Scientist: The target is a nucleotidyltransferase from Bacillota: MQIHLGQWAKENDGMDERESIVLSYQRAFRLLLHLKNVIAASKQVSAEDELLKEVYRDSIVKKYEILEDQLWKLLSRIFKASGLELNNPRACYRQAFKEGWIQNIDVWNDILHSRNAAAHVYNEEDYEQIKNRIVSQYVHEIEALLKYIKKEVIDRDLWNEPDRV

The starting nanobody, numbered sequentially along its chain, is: QLQLVETGGGLVKPGGSLRLSCVVSGFSISFATMAWVRQAPGKELEWVSSINNLFRRIYYEDSVKGRFTISTDNAKNTLYLQMSSLKPEDTAVYYCARGKGTGPGTEYDHWGQGTQVTVSS

The predicted pose of the binder on its target:
């Protein structure tokens, strides 16, 4: 009998499916908090300090890129536990929309497009526009999804509690 | 290795009740789509009921609606089918199965060996 990575990792890694999902959630949530803290700090920067404004902008965009990557991987882990093999962010967000976990698929397509663009854009004007969308819209959408996951996946105790119908 | 083991079948009179159990090992049922599928003598497989706790979805075939209740005990990793008001037409081998999707039209990739339910005077 061949040992598959997922089955082997569950039994031999010291980490089971529950623990893997919980740790993945905690990582994504910590990244969200770091992003929110940098956004809040950026609002205290003097309008005249162009260098510091640039530093905060670059930090915001980078933290957003890392957060988006961890977010779709969290979704992928959760959906894999349901028997769905979804191995890219577009598939994960589409599935989340199908299940009612996110409400506006067009915004999430924009989130993914902006993340991909940010990885390759060096134009200052376009980079600033990406930062503005993160601050005004995307961070709130990501927070709403993570709050939903906490409530409905992490805290619902699907692992140990009888389902009382 | 994934295992699904059904128990609780037997002989019961019309109007009676039975509770089927399916003990699962190798994966967590609380995230999966789990189903009961039955096969009467000489008949094709018939989907009976399915549940997915993660997505909060429960479905029943029309002929069992109101008489059968699907549920889980996640701590025991066990799927149940509470059957009441049993009819001779419910006589079948009942299988526990795991679905590859989230709806009643999904494919099933793992099956138990089944448990016999016989409704007879």
């Amino acid at each position: 009998m061949q040992i598959h990575l997922g089955q082997w990792a569950k039994e031999n890694d010291g980490m089971d499916e529950r623990e893997s999902i919980v740790l993945s959630y905690q990582r994504a949530f910590r990244l969200l908090l770091h992003l929110k803290n940098v956004i809040a700090a950026s609002k205290q920067v003097s309008a005249e300090d162009e260098l510091l404004k640039e530093v905060y902008r670059d930090s915001i965009v980078k933290k957003y890129e890392i957060l988006e990557d961890q977010l779709w991987k969290l979704l992928s882990r959760i959906f894999k536990a349901s028997g769905l093999e979804l191995n890219n962010p577009r598939a994960c967000y589409r599935q989340a929309f199908k299940e009612g976990w996110i409400q506006n698929i067009d915004v999430w397509n924009d989130i993914l497009h902006s993340r991909n663009a940010a990885a390759h854009v060096y134009n200052e004007e376009d980079y600033e526009q990406i930062k503005n969308r993160i601050v005004s819209q995307y961070v709130h959408e990501i927070e709403a999804l993570l709050k939903y996951i906490k409530k409905e996946v992490i805290d619902r105790d699907l692992w140990n509690e009888p389902d009382r119908v | 290795q994934l295992q699904l083991v059904e128990t609780g079948g037997g002989l019961v009179k019309p109007g009676g009740s039975l509770r089927l159990s399916c003990v699962v090992s190798g994966f967590s049922i609380s995230f999966a789509t789990m189903a009961w599928v039955r096969q009467a003598p000489g008949k094709e497989l018939e989907w009976v009921s399915s549940i997915n706790n993660l997505f909060r979805r429960i479905y029943y075939e029309d002929s069992v609606k109101g008489r059968f209740t699907i549920s889980t005990d996640n701590a025991k990793n066990t799927l149940y089918l509470q059957m009441s008001s049993l009819k001779p037409e419910d006589t079948a081998v009942y299988y526990c199965a795991r679905g590859k999707g989230t709806g009643p039209g999904t494919e099933y990739d793992h099956w138990g060996q089944g448990t016999q339910v016989t409704v007879s005077s």

Colleague: Nothing here is measured; all structures and effects on binding are a model's predictions.

Scientist: Is the binder variant with tryptophan in place of Ile51 and phenylalanine in place of Ile58 a downgrade from the start?

Colleague: Yes, a large predicted downgrade. Neither CDR2 isoleucine has a steady contact with the target, yet the variant cannot be placed reliably. The bulky rings may disturb the binder's own packing, though either could be responsible. The start remains the running best.

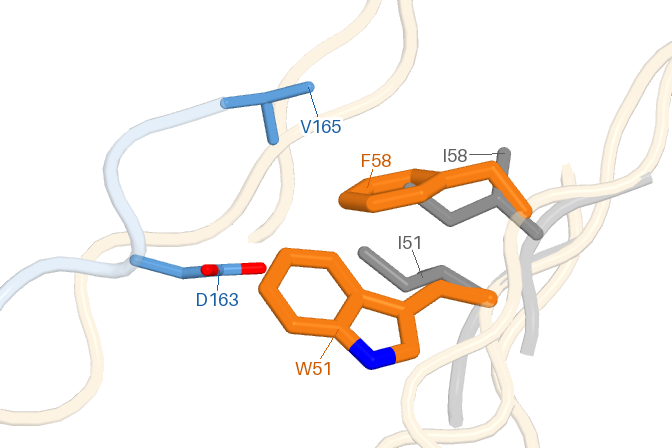
Tryptophan in place of Ile51 and phenylalanine in place of Ile58, overlaid on the earlier pose, with old side chains gray, new ones orange, and target Asp163 and Val165 blue. Each close-up shows one of several predicted models, with close polar atoms joined by dashes; the discussion ignores those that don't recur across predictions.

Scientist: For binding, is valine in place of Ile58, with lysine in place of Thr102, an improvement or a regression?

Colleague: A predicted regression. Binder Ile58 makes no lasting target contact, and Thr102 in CDR3 only grazes target Glu99. The variant has no dependable binding arrangement, so the contacts leave the loss unexplained.

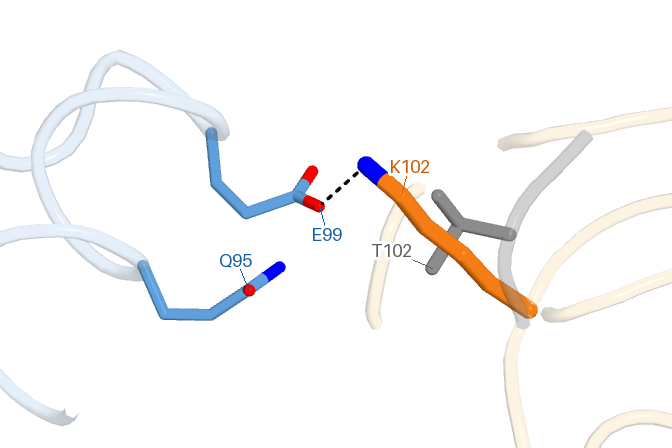
Lysine in place of Thr102, with target Gln95 and Glu99.

Scientist: Is valine in place of Phe31 likely to make the binder stickier?

Colleague: Yes, it is predicted to be stickier, and it becomes the running best. In CDR1, the phenylalanine rests against target Ile21, Ala81, Val153, Leu158 and Trp159. Valine gives up Ile21 and Val153 but keeps the others, along with its backbone hydrogen bond to target Ser82.

Binder Ser28 and Asn74 also gain hydrogen bonds to target Asn160, while binder Ser30 loses one to the backbone of target Leu158. A smaller nonpolar side chain may let its neighbours settle better against this target loop.

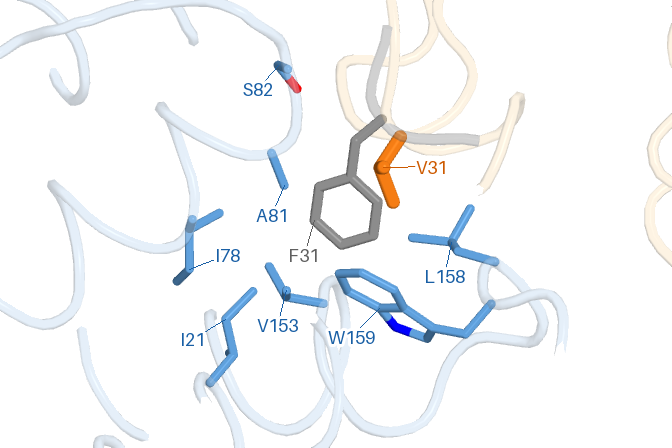
Valine in place of Phe31, with target Ile21, Ala81, Ser82, Val153, Leu158 and Trp159.

Scientist: Is histidine in place of Arg57 favourable or unfavourable for binding?

Colleague: Neither; it looks neutral in the prediction. This CDR2 arginine forms a salt bridge with target Glu99 and a hydrogen bond to the backbone of target Lys98, whereas histidine hydrogen-bonds to Glu99. Meanwhile, binder Ser30 regains its bond to target Leu158, and binder Ser28 loses its bond to target Asn160. A polar partner for the glutamate may be enough. The running best keeps arginine.

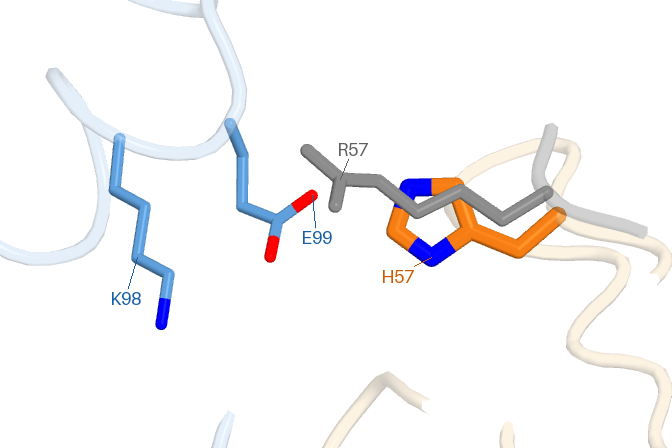
Histidine in place of Arg57, with target Lys98 and Glu99.

Scientist: True or false: the variant with arginine in place of Ser30 binds about as well as the running best?

Colleague: False; it is predicted to bind worse and is set aside. Both CDR1 side chains lie against target Leu158, and arginine adds a salt bridge to target Asp157 and a hydrogen bond to its backbone. However, binder Ser28 loses its bond to target Asn160. In this setting, accommodating the arginine may cost more than the charge pair returns.

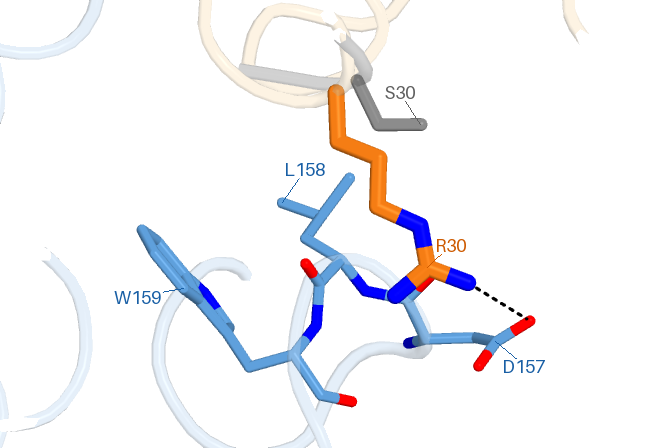
Arginine in place of Ser30, with target Asp157, Leu158 and Trp159.

Scientist: Should methionine in place of Gly101 count as a downgrade?

Colleague: Yes, a severe one in the model. The CDR3 glycine just brushes target Leu84, and with methionine no convincing complex emerges. A long, nonpolar side chain may be hard to fit at this edge of the interface.

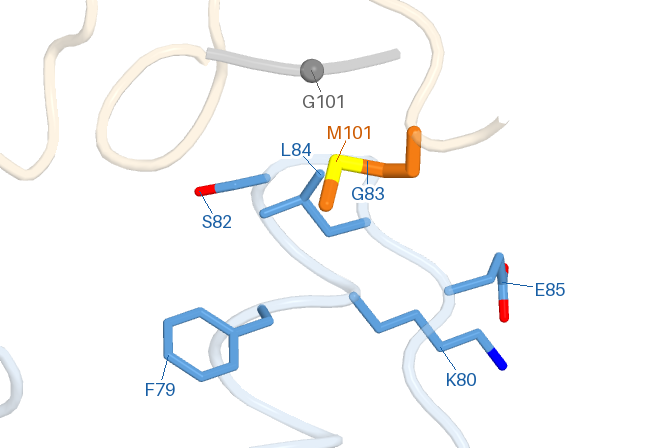
Methionine in place of Gly101, overlaid on the earlier pose, with target Phe79, Lys80 and Ser82 through Glu85.

Scientist: Is valine in place of Ile29, together with arginine in place of Ser30, an improvement or a regression?

Colleague: A large predicted improvement, and both substitutions join Val31 in the running best. Binder Arg30 again adds the salt bridge and hydrogen bond to target Asp157 while resting on Leu158. This time binder Ser28 keeps its bond to target Asn160, and the binder's framework residue Asn74 gains packing against Asp157.

Neither isoleucine nor valine at binder position 29 steadily touches the target, yet that is the only difference from the variant with the arginine alone. Trimming this side chain may let CDR1 seat the arginine without sacrificing nearby contacts.

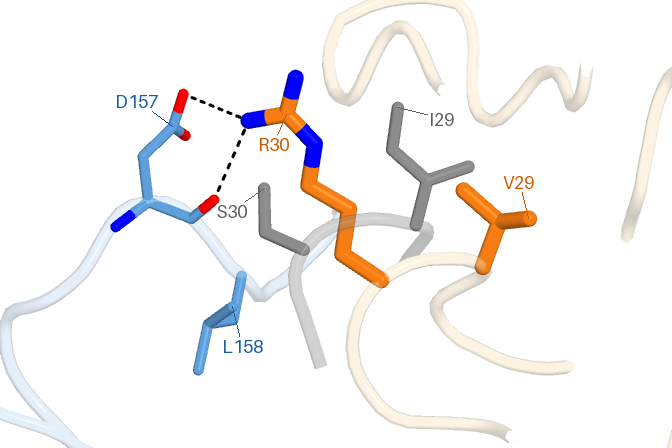
Valine in place of Ile29 and arginine in place of Ser30, with target Asp157 and Leu158.

Scientist: Are aspartate in place of Gly101 and proline in place of Thr102 likely to make the binder stickier?

Colleague: No, binding is expected to stay about the same, and neither is kept. Aspartate grazes target Leu84 as glycine does, while proline drops threonine's faint contacts with target Leu84, Gln95 and Glu99. So binder position 101 need not be glycine: a short, polar side chain is tolerated, at least beside proline.

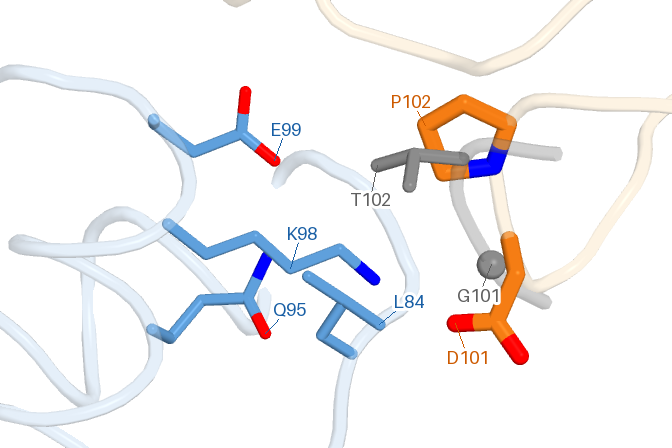
Aspartate in place of Gly101 and proline in place of Thr102, with target Leu84, Gln95, Lys98 and Glu99.

Scientist: Would you call lysine in place of Arg30, with tyrosine in place of Asp109, favourable or unfavourable?

Colleague: Strongly unfavourable, as modelled. Lysine still meets target Leu158 but loses both bonds to Asp157, despite its positive charge. In CDR3, tyrosine skims target Gly6, Gln7 and Gly83, where aspartate has no steady contact.

The binder shifts, gaining contacts that include a salt bridge from its Arg98 to target Glu17. But its Ser28 leaves target Trp159 and Asn160, and its Leu54 leaves target Leu158. Those losses probably outweigh the gains, although neither substitution can be blamed alone.

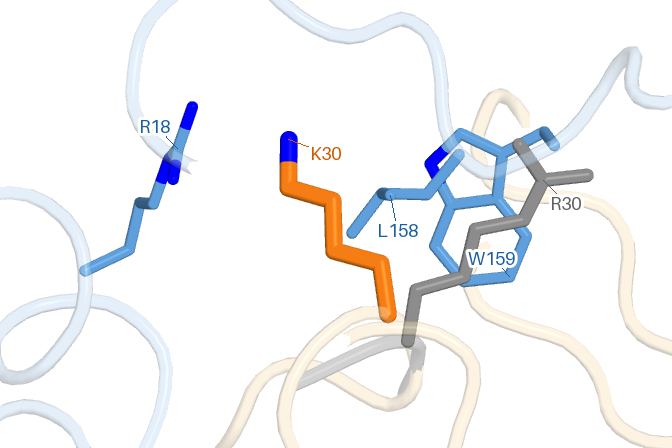
Lysine in place of Arg30, with the old binder overlaid on the new pose, and target Arg18, Leu158 and Trp159.

Scientist: Suppose I claim that serine in place of Arg98, with methionine in place of Gly99, leaves binding about equal. True or false?

Colleague: False; computed binding is far worse, with no trustworthy placement on the target. Binder Arg98 has no steady target contact in the running best, and Gly99 lightly touches target Ser82 and Gly83. The pair may help shape CDR3, but the contacts do not settle it.

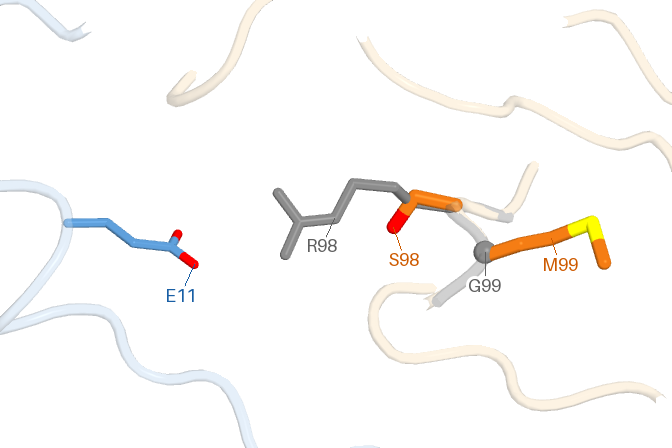
Serine in place of Arg98 and methionine in place of Gly99, overlaid on the earlier pose, with target Glu11.

Scientist: Is lysine in place of Phe55 a downgrade from the running best?

Colleague: Yes, a major predicted downgrade. This CDR2 ring nestles among target Phe79, Ser82, Leu84, Glu99 and Trp101. With lysine, the binder sits differently, and the new residue lies against target Trp159 and hydrogen-bonds to its backbone. The largely hydrophobic patch probably suits an aromatic ring much better than a charge, which is costly to remove from water.

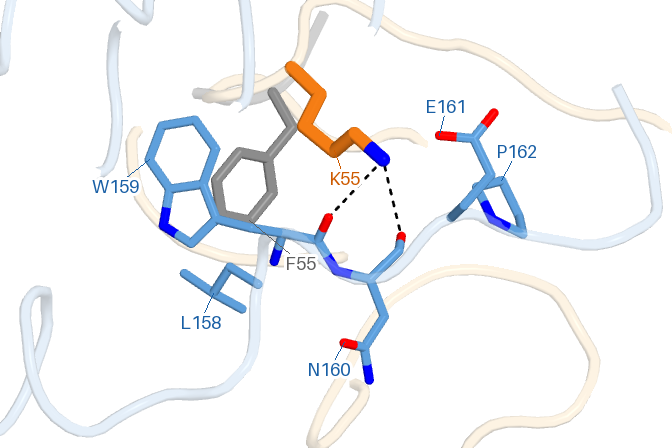
Lysine in place of Phe55, with the old binder overlaid on the new pose, and target Leu158 through Pro162.

Scientist: What about tyrosine in place of Leu54 plus threonine in place of His110: improvement or regression?

Colleague: A steep regression in the prediction, and the binder's position becomes uncertain. Its Leu54, in CDR2, fits against target Trp101, Val153 and Leu158, with a backbone hydrogen bond to target Arg156. Its His110, in CDR3, has no steady contact. Tyrosine may be too large or polar for the leucine's niche, though the two effects are not separated.

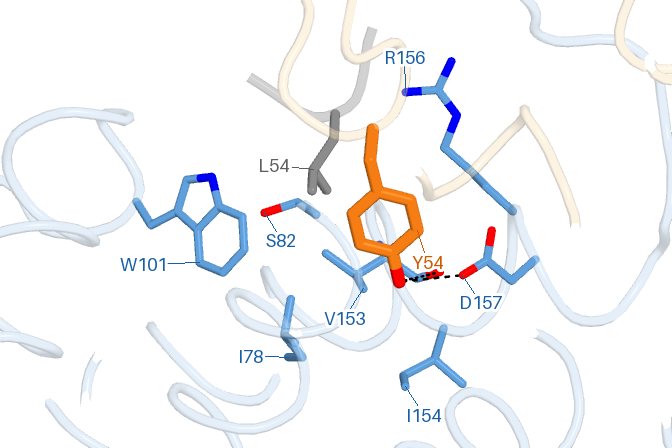
Tyrosine in place of Leu54, with target Ile78, Ser82, Trp101, Val153 and Arg156.

Scientist: Is glutamate in place of Tyr108 likely to make the binder stickier?

Colleague: No, it is predicted to be much less sticky. Neither side chain at this CDR3 position steadily contacts the target, so the interface offers no direct explanation.

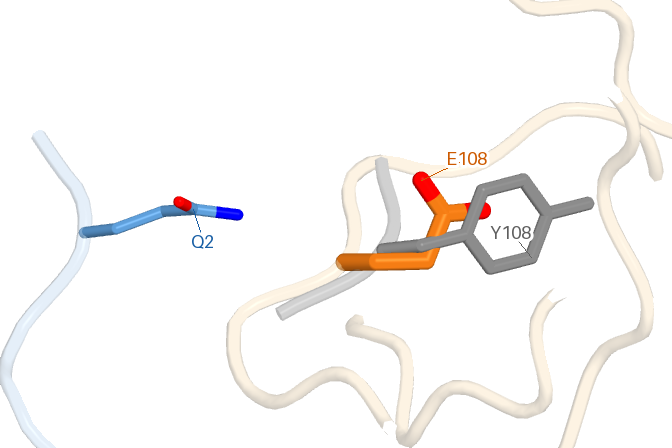
Glutamate in place of Tyr108, with target Gln2.

Scientist: Is serine in place of His110 favourable or unfavourable?

Colleague: Neither; modelled binding is about the same, so histidine stays. Serine adds only glancing contacts with target Gln7 and Trp8. That tolerance points toward binder Tyr54 as the trouble in the earlier pair, without proving it, since that variant has threonine here.

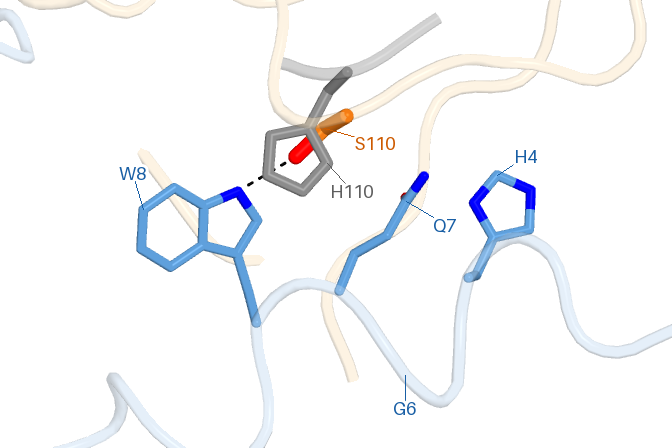
Serine in place of His110, with target His4, Gly6, Gln7 and Trp8.

Scientist: True or false: with serine in place of Arg30 and phenylalanine in place of Val31, binding roughly matches the running best?

Colleague: False; it is predicted to be far worse. Serine trades arginine's bonds to target Asp157 for a hydrogen bond to the backbone of target Leu158, and phenylalanine again reaches target Ile21 and Val153. Binder Ser28 loses target Trp159 and Asn160, and binder Leu54 loses Leu158. Only Val29 now distinguishes the binder from the start, so it cannot deliver the whole gain by itself.

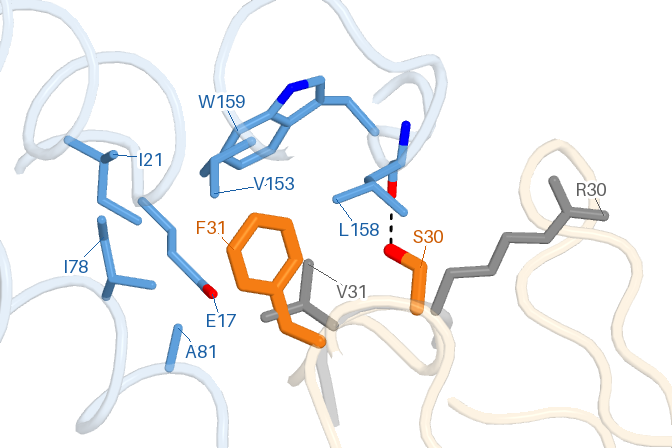
Serine in place of Arg30 and phenylalanine in place of Val31, with target Ile21, Ala81, Val153, Leu158 and Trp159.

Scientist: Should serine in place of Val31 be considered a downgrade?

Colleague: Yes, a large computed downgrade, with no well-defined complex. Valine sits snugly against target Ala81, Ser82, Leu158 and Trp159, and serine probably offers them too little nonpolar surface. Taken with the phenylalanine result, this suggests the position suits something both compact and hydrophobic.

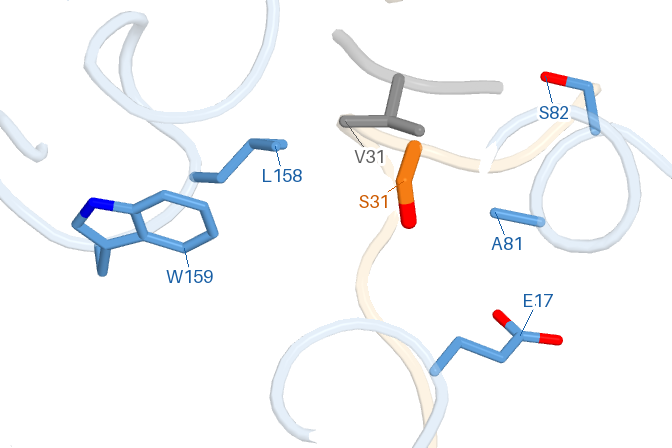
Serine in place of Val31, with target Glu17, Ala81, Ser82, Leu158 and Trp159.

Scientist: Which design comes out best overall?

Colleague: The one with valine in place of Ile29, arginine in place of Ser30 and valine in place of Phe31. It is predicted to bind far better than the start, with a confidently modelled interface.

Its sequence is: QLQLVETGGGLVKPGGSLRLSCVVSGFSVRVATMAWVRQAPGKELEWVSSINNLFRRIYYEDSVKGRFTISTDNAKNTLYLQMSSLKPEDTAVYYCARGKGTGPGTEYDHWGQGTQVTVSS

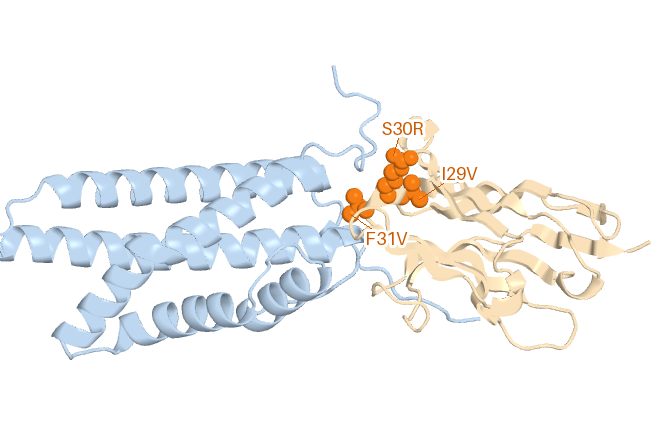
The whole final complex, with the target pale blue, the binder pale orange, and side chains that differ from the start as orange spheres.

Scientist: So what does this target want from a binder?

Colleague: The predictions favour a grip through CDR1 and CDR2. In CDR1, that means a compact hydrophobic residue at 31 and arginine at 30 facing target Asp157, provided valine occupies 29. Binder Ser28 and framework Asn74 hydrogen-bond to the same target loop.

In CDR2, they favour keeping Leu54 and Phe55 on the hydrophobic surface around target Trp101, with arginine or histidine at 57 to partner target Glu99. Binder Arg56 also pairs with target Glu152, though no variant tests it.

They argue against a charge at binder position 55, a small polar residue or bulky ring at 31, and large aromatics at 51 and 58 together. CDR3 makes little contact and tolerates some changes, but Met101, Glu108 and Ser98 with Met99 are all best avoided: a residue that scarcely touches the target is not necessarily free to change.